# Reshaping a minibinder for an ArsR-type protein

The target was an ArsR-type helix-turn-helix domain-containing protein from Enterobacterales. Its site was mostly helical, a patch of hydrophobic side chains bordered by polar and charged ones.

Target sequence: MHDLSDEFQRANEAQFFLKSISNPSRLLILCALMKTPGLSNSEIATLCGLSVSSTSQYLVKMIDIGILERKKTGKEAHYSIKDERVIEVLTILKKIF

Starting binder, 85 residues: SKYVKYILLAAEILYLYYSSKGNLDPSEEEVEELANKTLKETLKEFGKGMSEEEIEEKAEELNKDTVELFKEFAKIMKEAEEEDN

In silico complex, binder last:
């Protein structure tokens, strides 16, 4: 039997999660990173057809909310998906398309 | 519970799909069909050791809850957009 507070917590987390990744440009970036983890900003911008400036803004936001992680190896920062829920969602979403 | 996770995941996927199409008010029949397909793929990917027969049976069992949860997501997110206007 579900505790009512548990249901509210799940609903809030789901809403926040959906709001975080429902943006089309964010989804493009996430798809690119799922296919190839560890891309740089410029590589992501090229693959997604976005400006470097726009790509940077999306990346900063997604790191800030915990969806992506950034690692610097050498002179460039490289990005990968941190939140496993994103990988799970995108895996199924791609199979449906 | 294990199956609550699959309902949640499938409903999230339905929301992302319809949101990307700009249609958060699809027909009941459309949603039920996509929910069935989505649940089958979710169970196939994450439901360890399930036969095709078990997957089909479970997807049918979970369909109504998945569709209802998608409708709740769509309702809540639509109301949030209206507040911004």
């Amino acid at each position: 039997m579900h505790d009512l507070s548990d249901e509210f917590q799940r609903a809030n987390e789901a809403q926040f999660f959906l709001k975080s990744i429902s943006n089309p440009s964010r989804l493009l970036i996430l798809c690119a990173l799922m296919k190839t983890p560890g891309l740089s900003n410029s590589e992501i911008a090229t693959l997604c057809g976005l400006s470097v400036s726009s790509t940077s803004q999306y990346l900063v936001k997604m790191i800030d909310i915990g969806i992506l992680e950034r690692k610097k190896t050498g002179k460039e920062a490289h990005y990968s998906i941190k939140d496993e829920r994103v990988i799970e969602v995108l895996t199924i979403l791609k199979k449906i398309f | 519970s294990k199956y609550v996770k699959y309902i949640l995941l499938a409903a999230e996927i339905l929301y992302l799909y319809y949101s990307s199409k700009g249609n958060l008010d699809p027909s009941e029949e459309e949603v039920e069909e996509l929910a069935n397909k989505t649940l089958k793929e979710t169970l196939k990917e994450f439901g360890k050791g399930m036969s095709e027969e078990e997957i089909e049976e479970k997807a049918e069992e979970l369909n109504k809850d998945t569709v209802e949860l998608f409708k709740e997501f769509a309702k809540i997110m639509k109301e949030a957009e209206e507040e911004d206007n």

The binder's first helix lay across the middle of the site, meeting target residues including Leu18, Ile21, Ile92 and Leu93. Its second helix ran beside the target's Glu88 to Ile96, and its third beside Ala14 to Lys19.

A script chose the changes, making each on the best design so far. Every structure and binding outcome here was a computed prediction, not a measurement.

## Candidate 1: S19M

Ser19, on the binder's first helix, had no steady contact with the target. With S19M made, recognition of the target was predicted to improve, and the change was kept.

The methionine reached target Ser22, probably because its longer side chain spanned a gap that serine could not. Elsewhere, binder Tyr17 gained target Ile96, while binder Met77 lost target Gln15.

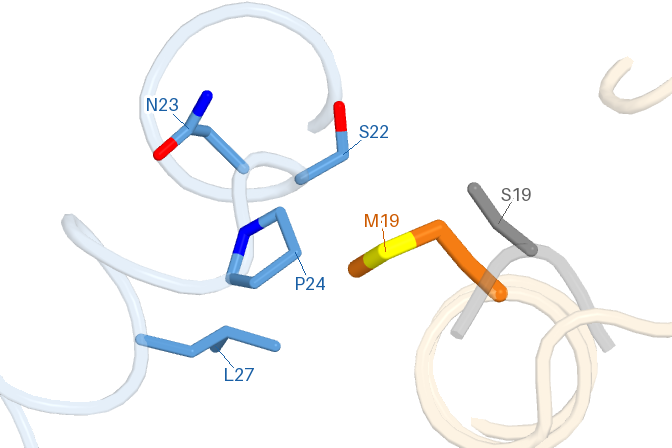
S19M, with the old side chain in gray, the new one in orange, and target Ser22, Asn23, Pro24 and Leu27 in blue. Throughout, dashed lines are the polar contacts of just the one model drawn; some don't hold up in repeat predictions, and the text doesn't count them.

## Candidate 2: E41W

Glu41, on the binder's second helix, rested against target Lys95. The E41W change seemed to hurt predicted binding badly and was dropped.

Tryptophan still touched Lys95 and added target Ile92. Its bulky ring may have fitted poorly, and removing a negative charge beside a lysine may have cost more than the added contact returned.

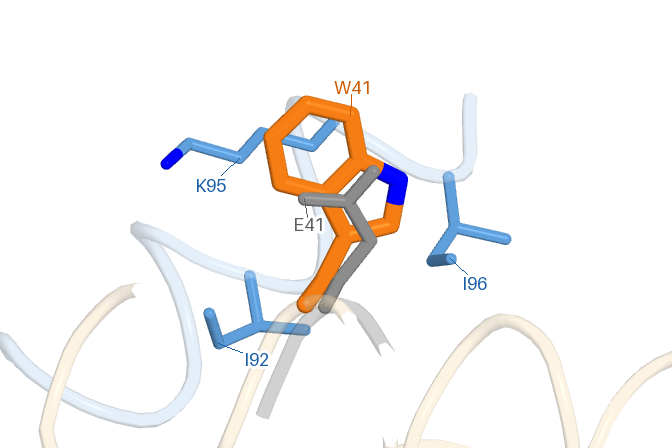
E41W beside target Ile92, Lys95 and Ile96.

## Candidate 3: F73Q

Phe73, on the binder's third helix, covered target Ala14 and Leu18. Following F73Q, the binder was expected to hold the target less tightly, so phenylalanine stayed.

Glutamine kept Leu18 but lost Ala14, although binder Met77 regained target Gln15. A polar amide was probably a poor replacement for a broad ring on this hydrophobic surface.

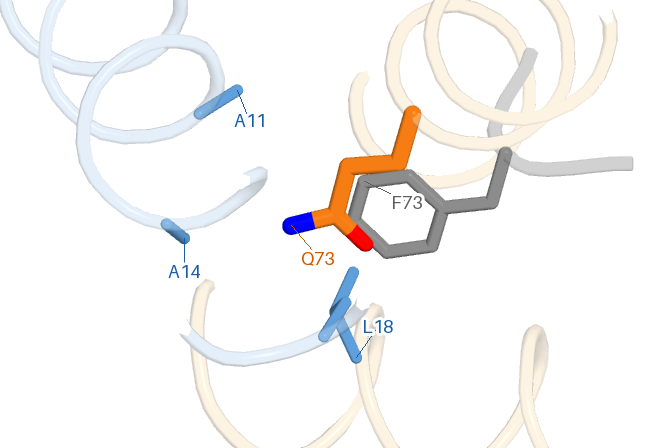
F73Q with target Ala11, Ala14 and Leu18.

## Candidate 4: K21N

Lys21, on the binder's first helix, only grazed target Phe97. The computed affinity of the K21N variant came out behind the best design so far, and it was set aside.

Asparagine made equally faint contact. The binder's third helix gained contacts with target Phe8, Ala11 and Gln15, which did not explain the decline.

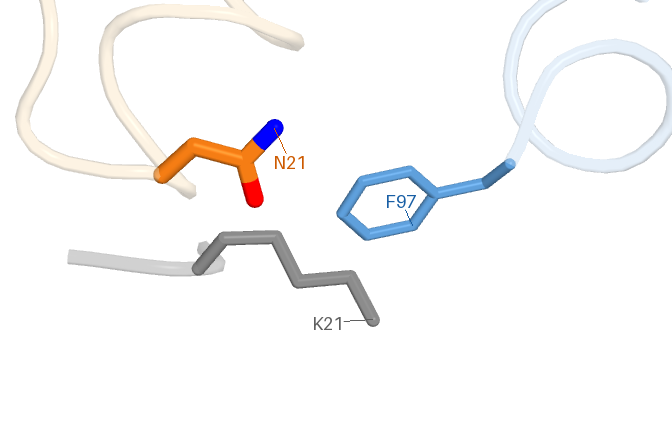
K21N near target Phe97.

## Candidate 5: I76L

Ile76, on the binder's third helix, leaned on target Gln15. The predicted consequence of I76L was stronger binding, and it was carried forward with S19M.

Leucine touched the same residue, so the contacts offered no explanation. These side chains are equal in size but branch at different points, and leucine may simply have sat more comfortably in the helix.

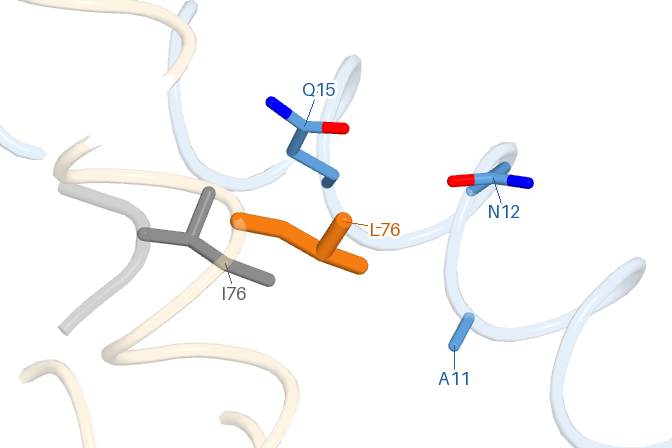
I76L alongside target Ala11, Asn12 and Gln15.

## Candidate 6: F73M

Binder Phe73 still lay over target Ala14 and Leu18. With F73M made, modelled recognition deteriorated, and the change was discarded.

Methionine touched target Ala11 and Leu18, while binder Leu76 shifted from target Gln15 to Ala11 and Asn12. Like glutamine, methionine lost Ala14, suggesting that the ring's shape mattered beyond its hydrophobicity.

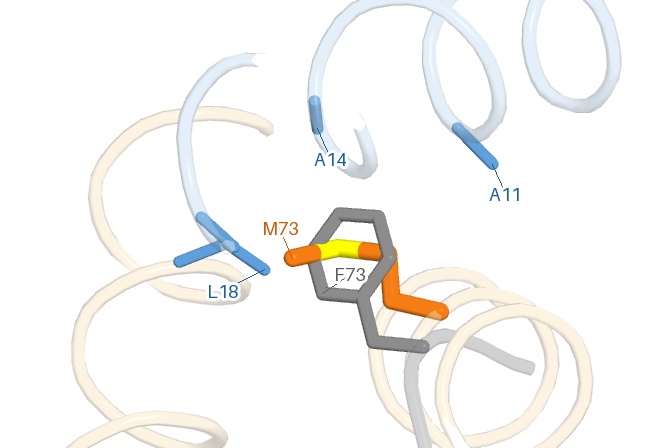
F73M with target Ala11, Ala14 and Leu18.

## Candidate 7: T42V

Thr42, on the binder's second helix, just brushed target Ile92. The T42V change seemed to do little to predicted binding, so threonine remained.

Swapping a hydroxyl for a methyl gave fuller contact with Ile92, which binder Glu41 also reached. However, binder Glu45 lost target Thr91, so gains and losses may have cancelled.

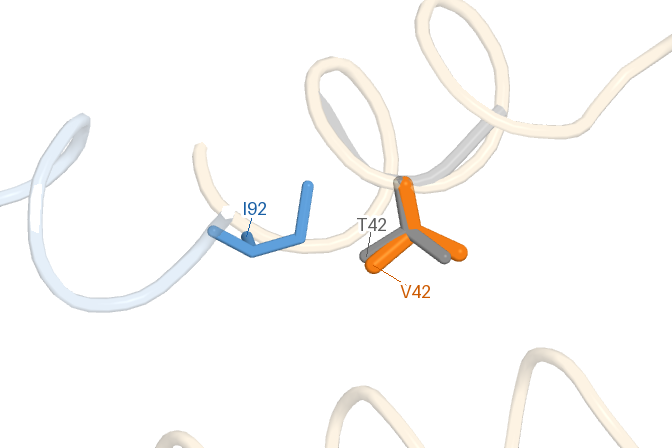
T42V next to target Ile92.

## Candidate 8: E12Q

Glu12, on the binder's first helix, lay against target Ala14, Phe17 and Leu18. Following E12Q, the binder was expected to bind about as tightly as the best design so far, and the change was not adopted.

Glutamine kept Leu18, lost Phe17 and hydrogen-bonded to the backbone of Ala14. Binder Met19 also reached target Pro24. The negative charge appeared dispensable when a similarly sized side chain took its place.

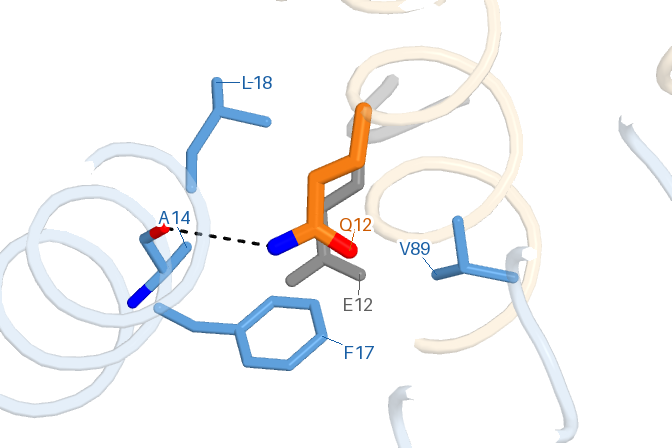
E12Q among target Ala14, Phe17, Leu18 and Val89.

## Candidate 9: I13V

Ile13, on the binder's first helix, nestled among target Val89, Ile92, Leu93 and Ile96. The predicted affinity of the I13V variant came out ahead, making it the best design so far.

Valine retained all those partners with one carbon fewer. Binder Glu12 traded target Ala14 for Val89, and binder Ile7 and Asp65 reached target Glu7 and Leu4, respectively. Trimming a side chain in a tight space may have let the proteins settle together.

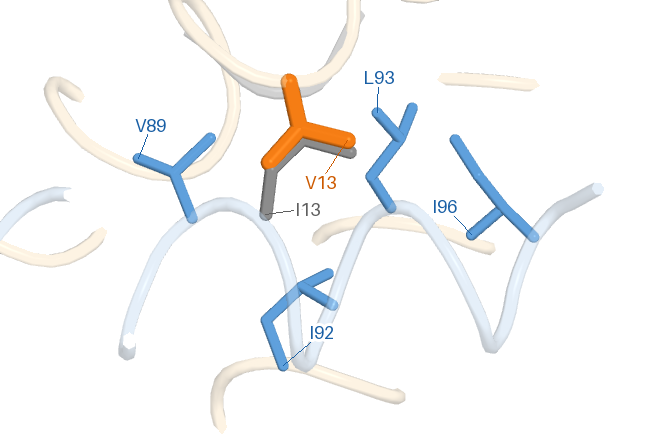
I13V facing target Val89, Ile92, Leu93 and Ile96.

## Candidate 10: E72L

Glu72, on the binder's third helix, now touched target Phe8. The computed consequence of E72L was weaker binding, so glutamate was retained.

Leucine found no steady partner, and the binder's first helix lost contacts with target Glu7 and between its Glu12 and target Val89. This position was probably exposed enough to suit a polar residue, despite the aromatic ring nearby.

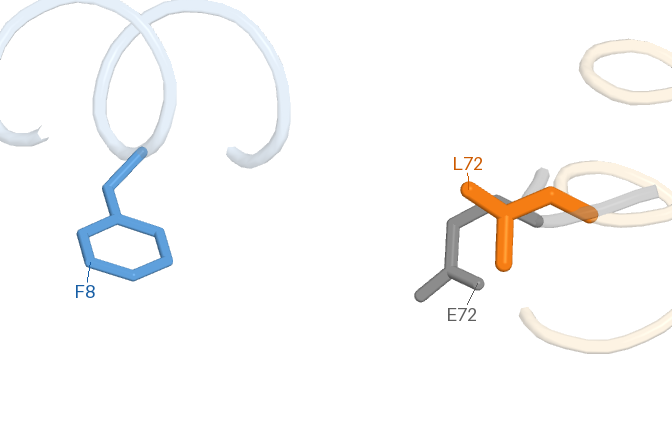
E72L near target Phe8.

## Candidate 11: L16F

Leu16, on the binder's first helix, sat centrally among target Leu18, Ile21, Ser22 and Leu93. With L16F made, recognition was predicted to deteriorate sharply, and leucine stayed.

Phenylalanine kept those neighbours and added target Leu27 and Val89. The ring likely crowded a space that leucine already filled: touching more residues need not mean fitting better.

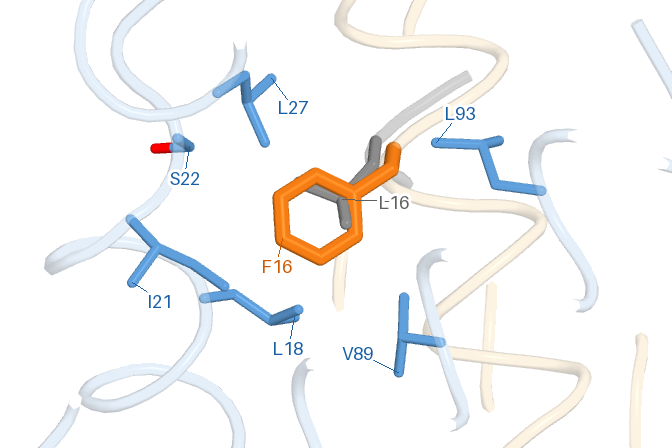
L16F amid target Leu18, Ile21, Ser22, Leu27, Val89 and Leu93.

## Candidate 12: E12A

Binder Glu12 now contacted target Phe17, Leu18 and Val89. The E12A change seemed to hurt modelled binding and was left behind.

Alanine lost Phe17 and only skimmed the others. Binder Asp65 also left target Leu4 and sat near the like-charged target Glu7. Since glutamine had been tolerated, this position probably needed length more than charge.

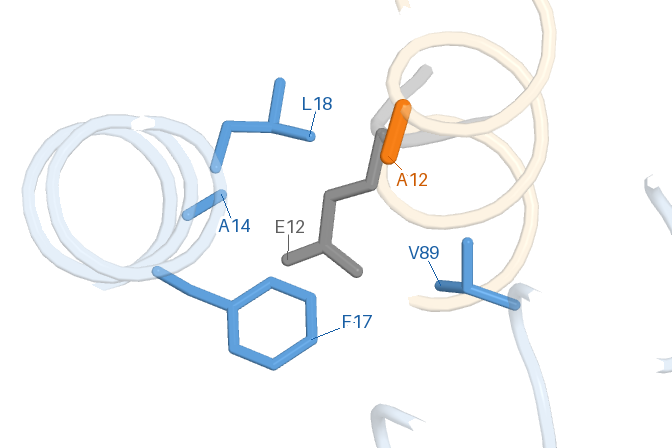
E12A with target Ala14, Phe17, Leu18 and Val89.

## Candidate 13: K37R

Lys37, on the binder's second helix, lay along target Ile96. Following K37R, binding was predicted to be about as tight as before, so lysine remained.

Arginine hydrogen-bonded to the backbone of Ile96, while contacts with target Leu4 and Glu7 disappeared. A surface hydrogen bond competes with water, which may explain why it brought no clear gain.

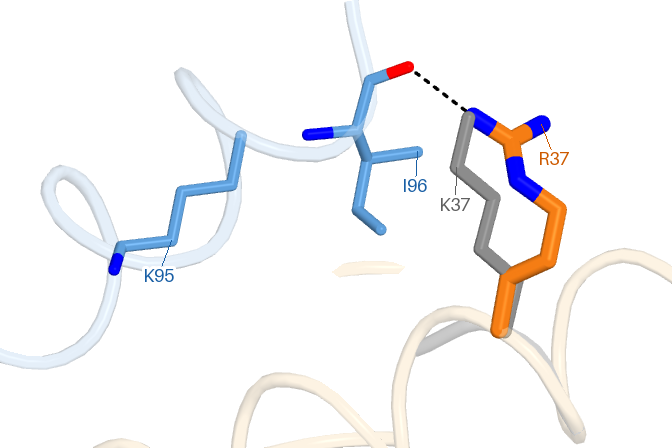
K37R beside target Lys95 and Ile96.

## Candidate 14: V13M

Binder Val13 occupied the cluster of target Val89, Ile92, Leu93 and Ile96. Set against the best design so far, the V13M variant came out far behind in computed affinity and was rejected.

The binder could not be placed reliably on the target, leaving no contacts to interpret. Methionine may have been too long for a spot where valine had already outdone isoleucine.

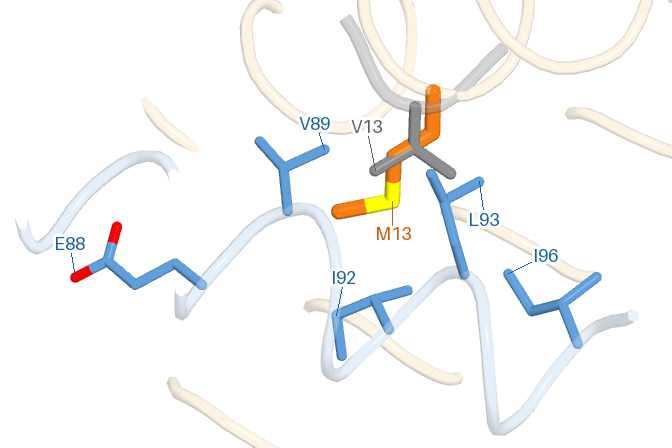
V13M with target Glu88, Val89, Ile92, Leu93 and Ile96.

## Candidate 15: V13A

V13A shortened the same binder valine within that hydrophobic cluster. The predicted consequence was roughly preserved binding, and valine was kept.

Alanine touched only target Ile92. Binder Leu16 took over target Val89 from binder Glu12, perhaps compensating, while binder Ile7 and Asp65 lost their partners. Position 13 apparently tolerated spare room better than extra bulk.

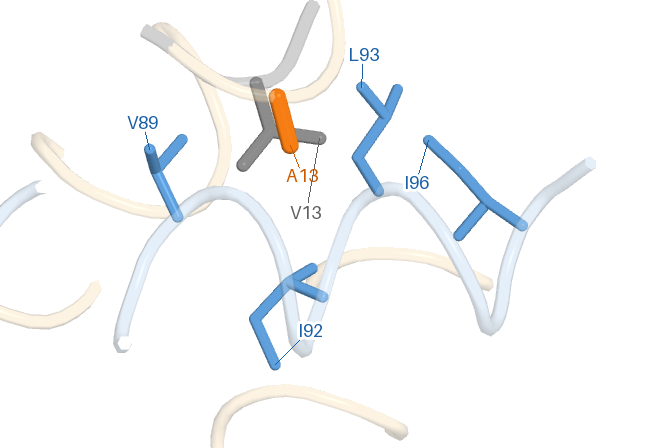
V13A facing target Val89, Ile92, Leu93 and Ile96.

## Candidate 16: L16Y

Binder Leu16 was still surrounded by target Leu18, Ile21, Ser22 and Leu93. With L16Y made, modelled recognition fell steeply, and the change was dropped.

Tyrosine gained target Val89 but lost Ser22, and binder Leu69 lost target Phe8. Because phenylalanine had fared similarly, the ring's bulk was a likelier cause than the hydroxyl.

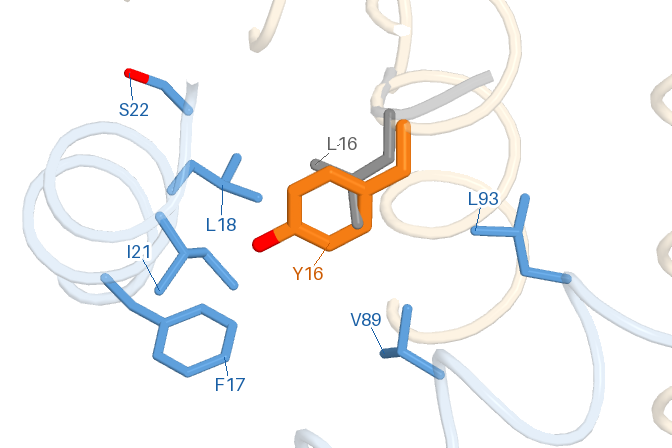
L16Y amid target Phe17, Leu18, Ile21, Ser22, Val89 and Leu93.

## Candidate 17: I7R

Ile7, early in the binder's first helix, touched target Glu7. The I7R change seemed to make little difference to predicted binding and was not retained.

Despite its opposite charge, arginine made no steady contact with that glutamate. Binder Val4, Glu12 and Asp65 also lost target Glu7, Val89 and Leu4, respectively, suggesting that those contacts contributed little.

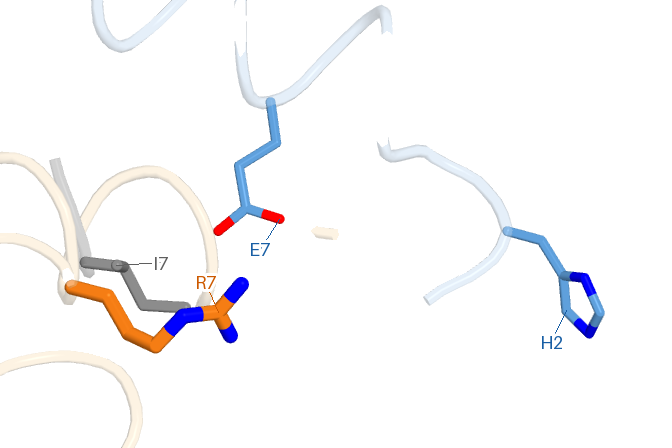
I7R near target His2 and Glu7.

## Candidate 18: S20I

Ser20, on the binder's first helix, sat against target Phe97. Following S20I, the binder was expected to grip the target more tightly, and the change was kept.

Isoleucine held Phe97 and reached target Leu27, although contacts with target Leu4 and Glu7 fell away. A branched hydrocarbon probably bridged these hydrophobic residues better than a small, polar serine.

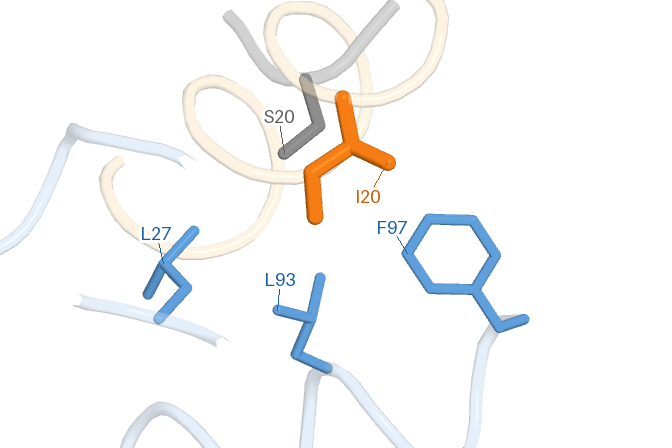
S20I with target Leu27, Leu93 and Phe97.

## S19M, I76L, I13V and S20I together

The best design overall combined these four changes. Its predicted binding was far better than the starting design's, and its interface was modelled with confidence.

Final sequence: SKYVKYILLAAEVLYLYYMIKGNLDPSEEEVEELANKTLKETLKEFGKGMSEEEIEEKAEELNKDTVELFKEFAKLMKEAEEEDN

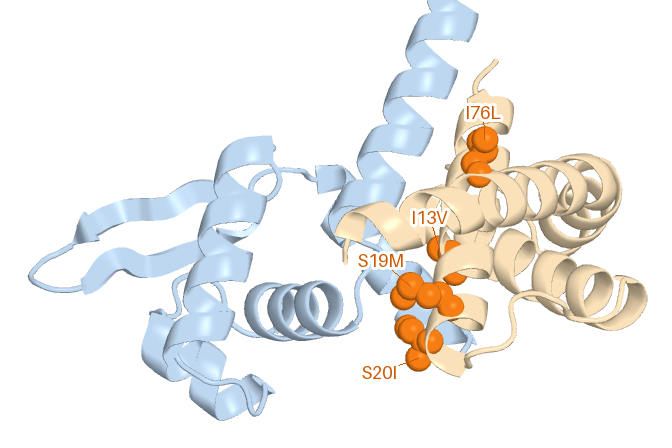
The final complex, with the target in pale blue, the binder in pale orange and the side chains that differ from the start as orange spheres.

## What this target wants from a binder

The predictions favored a closely fitted hydrophobic face on the binder's first helix. Position 13 suited a small side chain, valine or alanine, facing the target's Val89 to Ile96. Position 16 suited leucine between target Leu18 and Leu93. There was room to grow farther along, with methionine at 19 reaching target Ser22 and isoleucine at 20 spanning target Leu27 and Phe97.

Around that core, the predictions favored glutamate or glutamine at binder position 12, lysine over asparagine at 21, phenylalanine at 73 and leucine at 76. Binder Leu9, Tyr15, Tyr17, Phe46 and Met77 also lined the interface, and binder Glu45 formed a salt bridge with target Lys95, though none of these was varied.

The predictions argued most strongly against methionine at binder position 13, aromatic rings at 16 and tryptophan at 41. They also disfavored alanine at 12, leucine at 72 and losing the ring at 73. New backbone hydrogen bonds brought no clear benefit. The predicted gains came from fine-tuning side chains already in contact and extending small ones toward nearby target surface.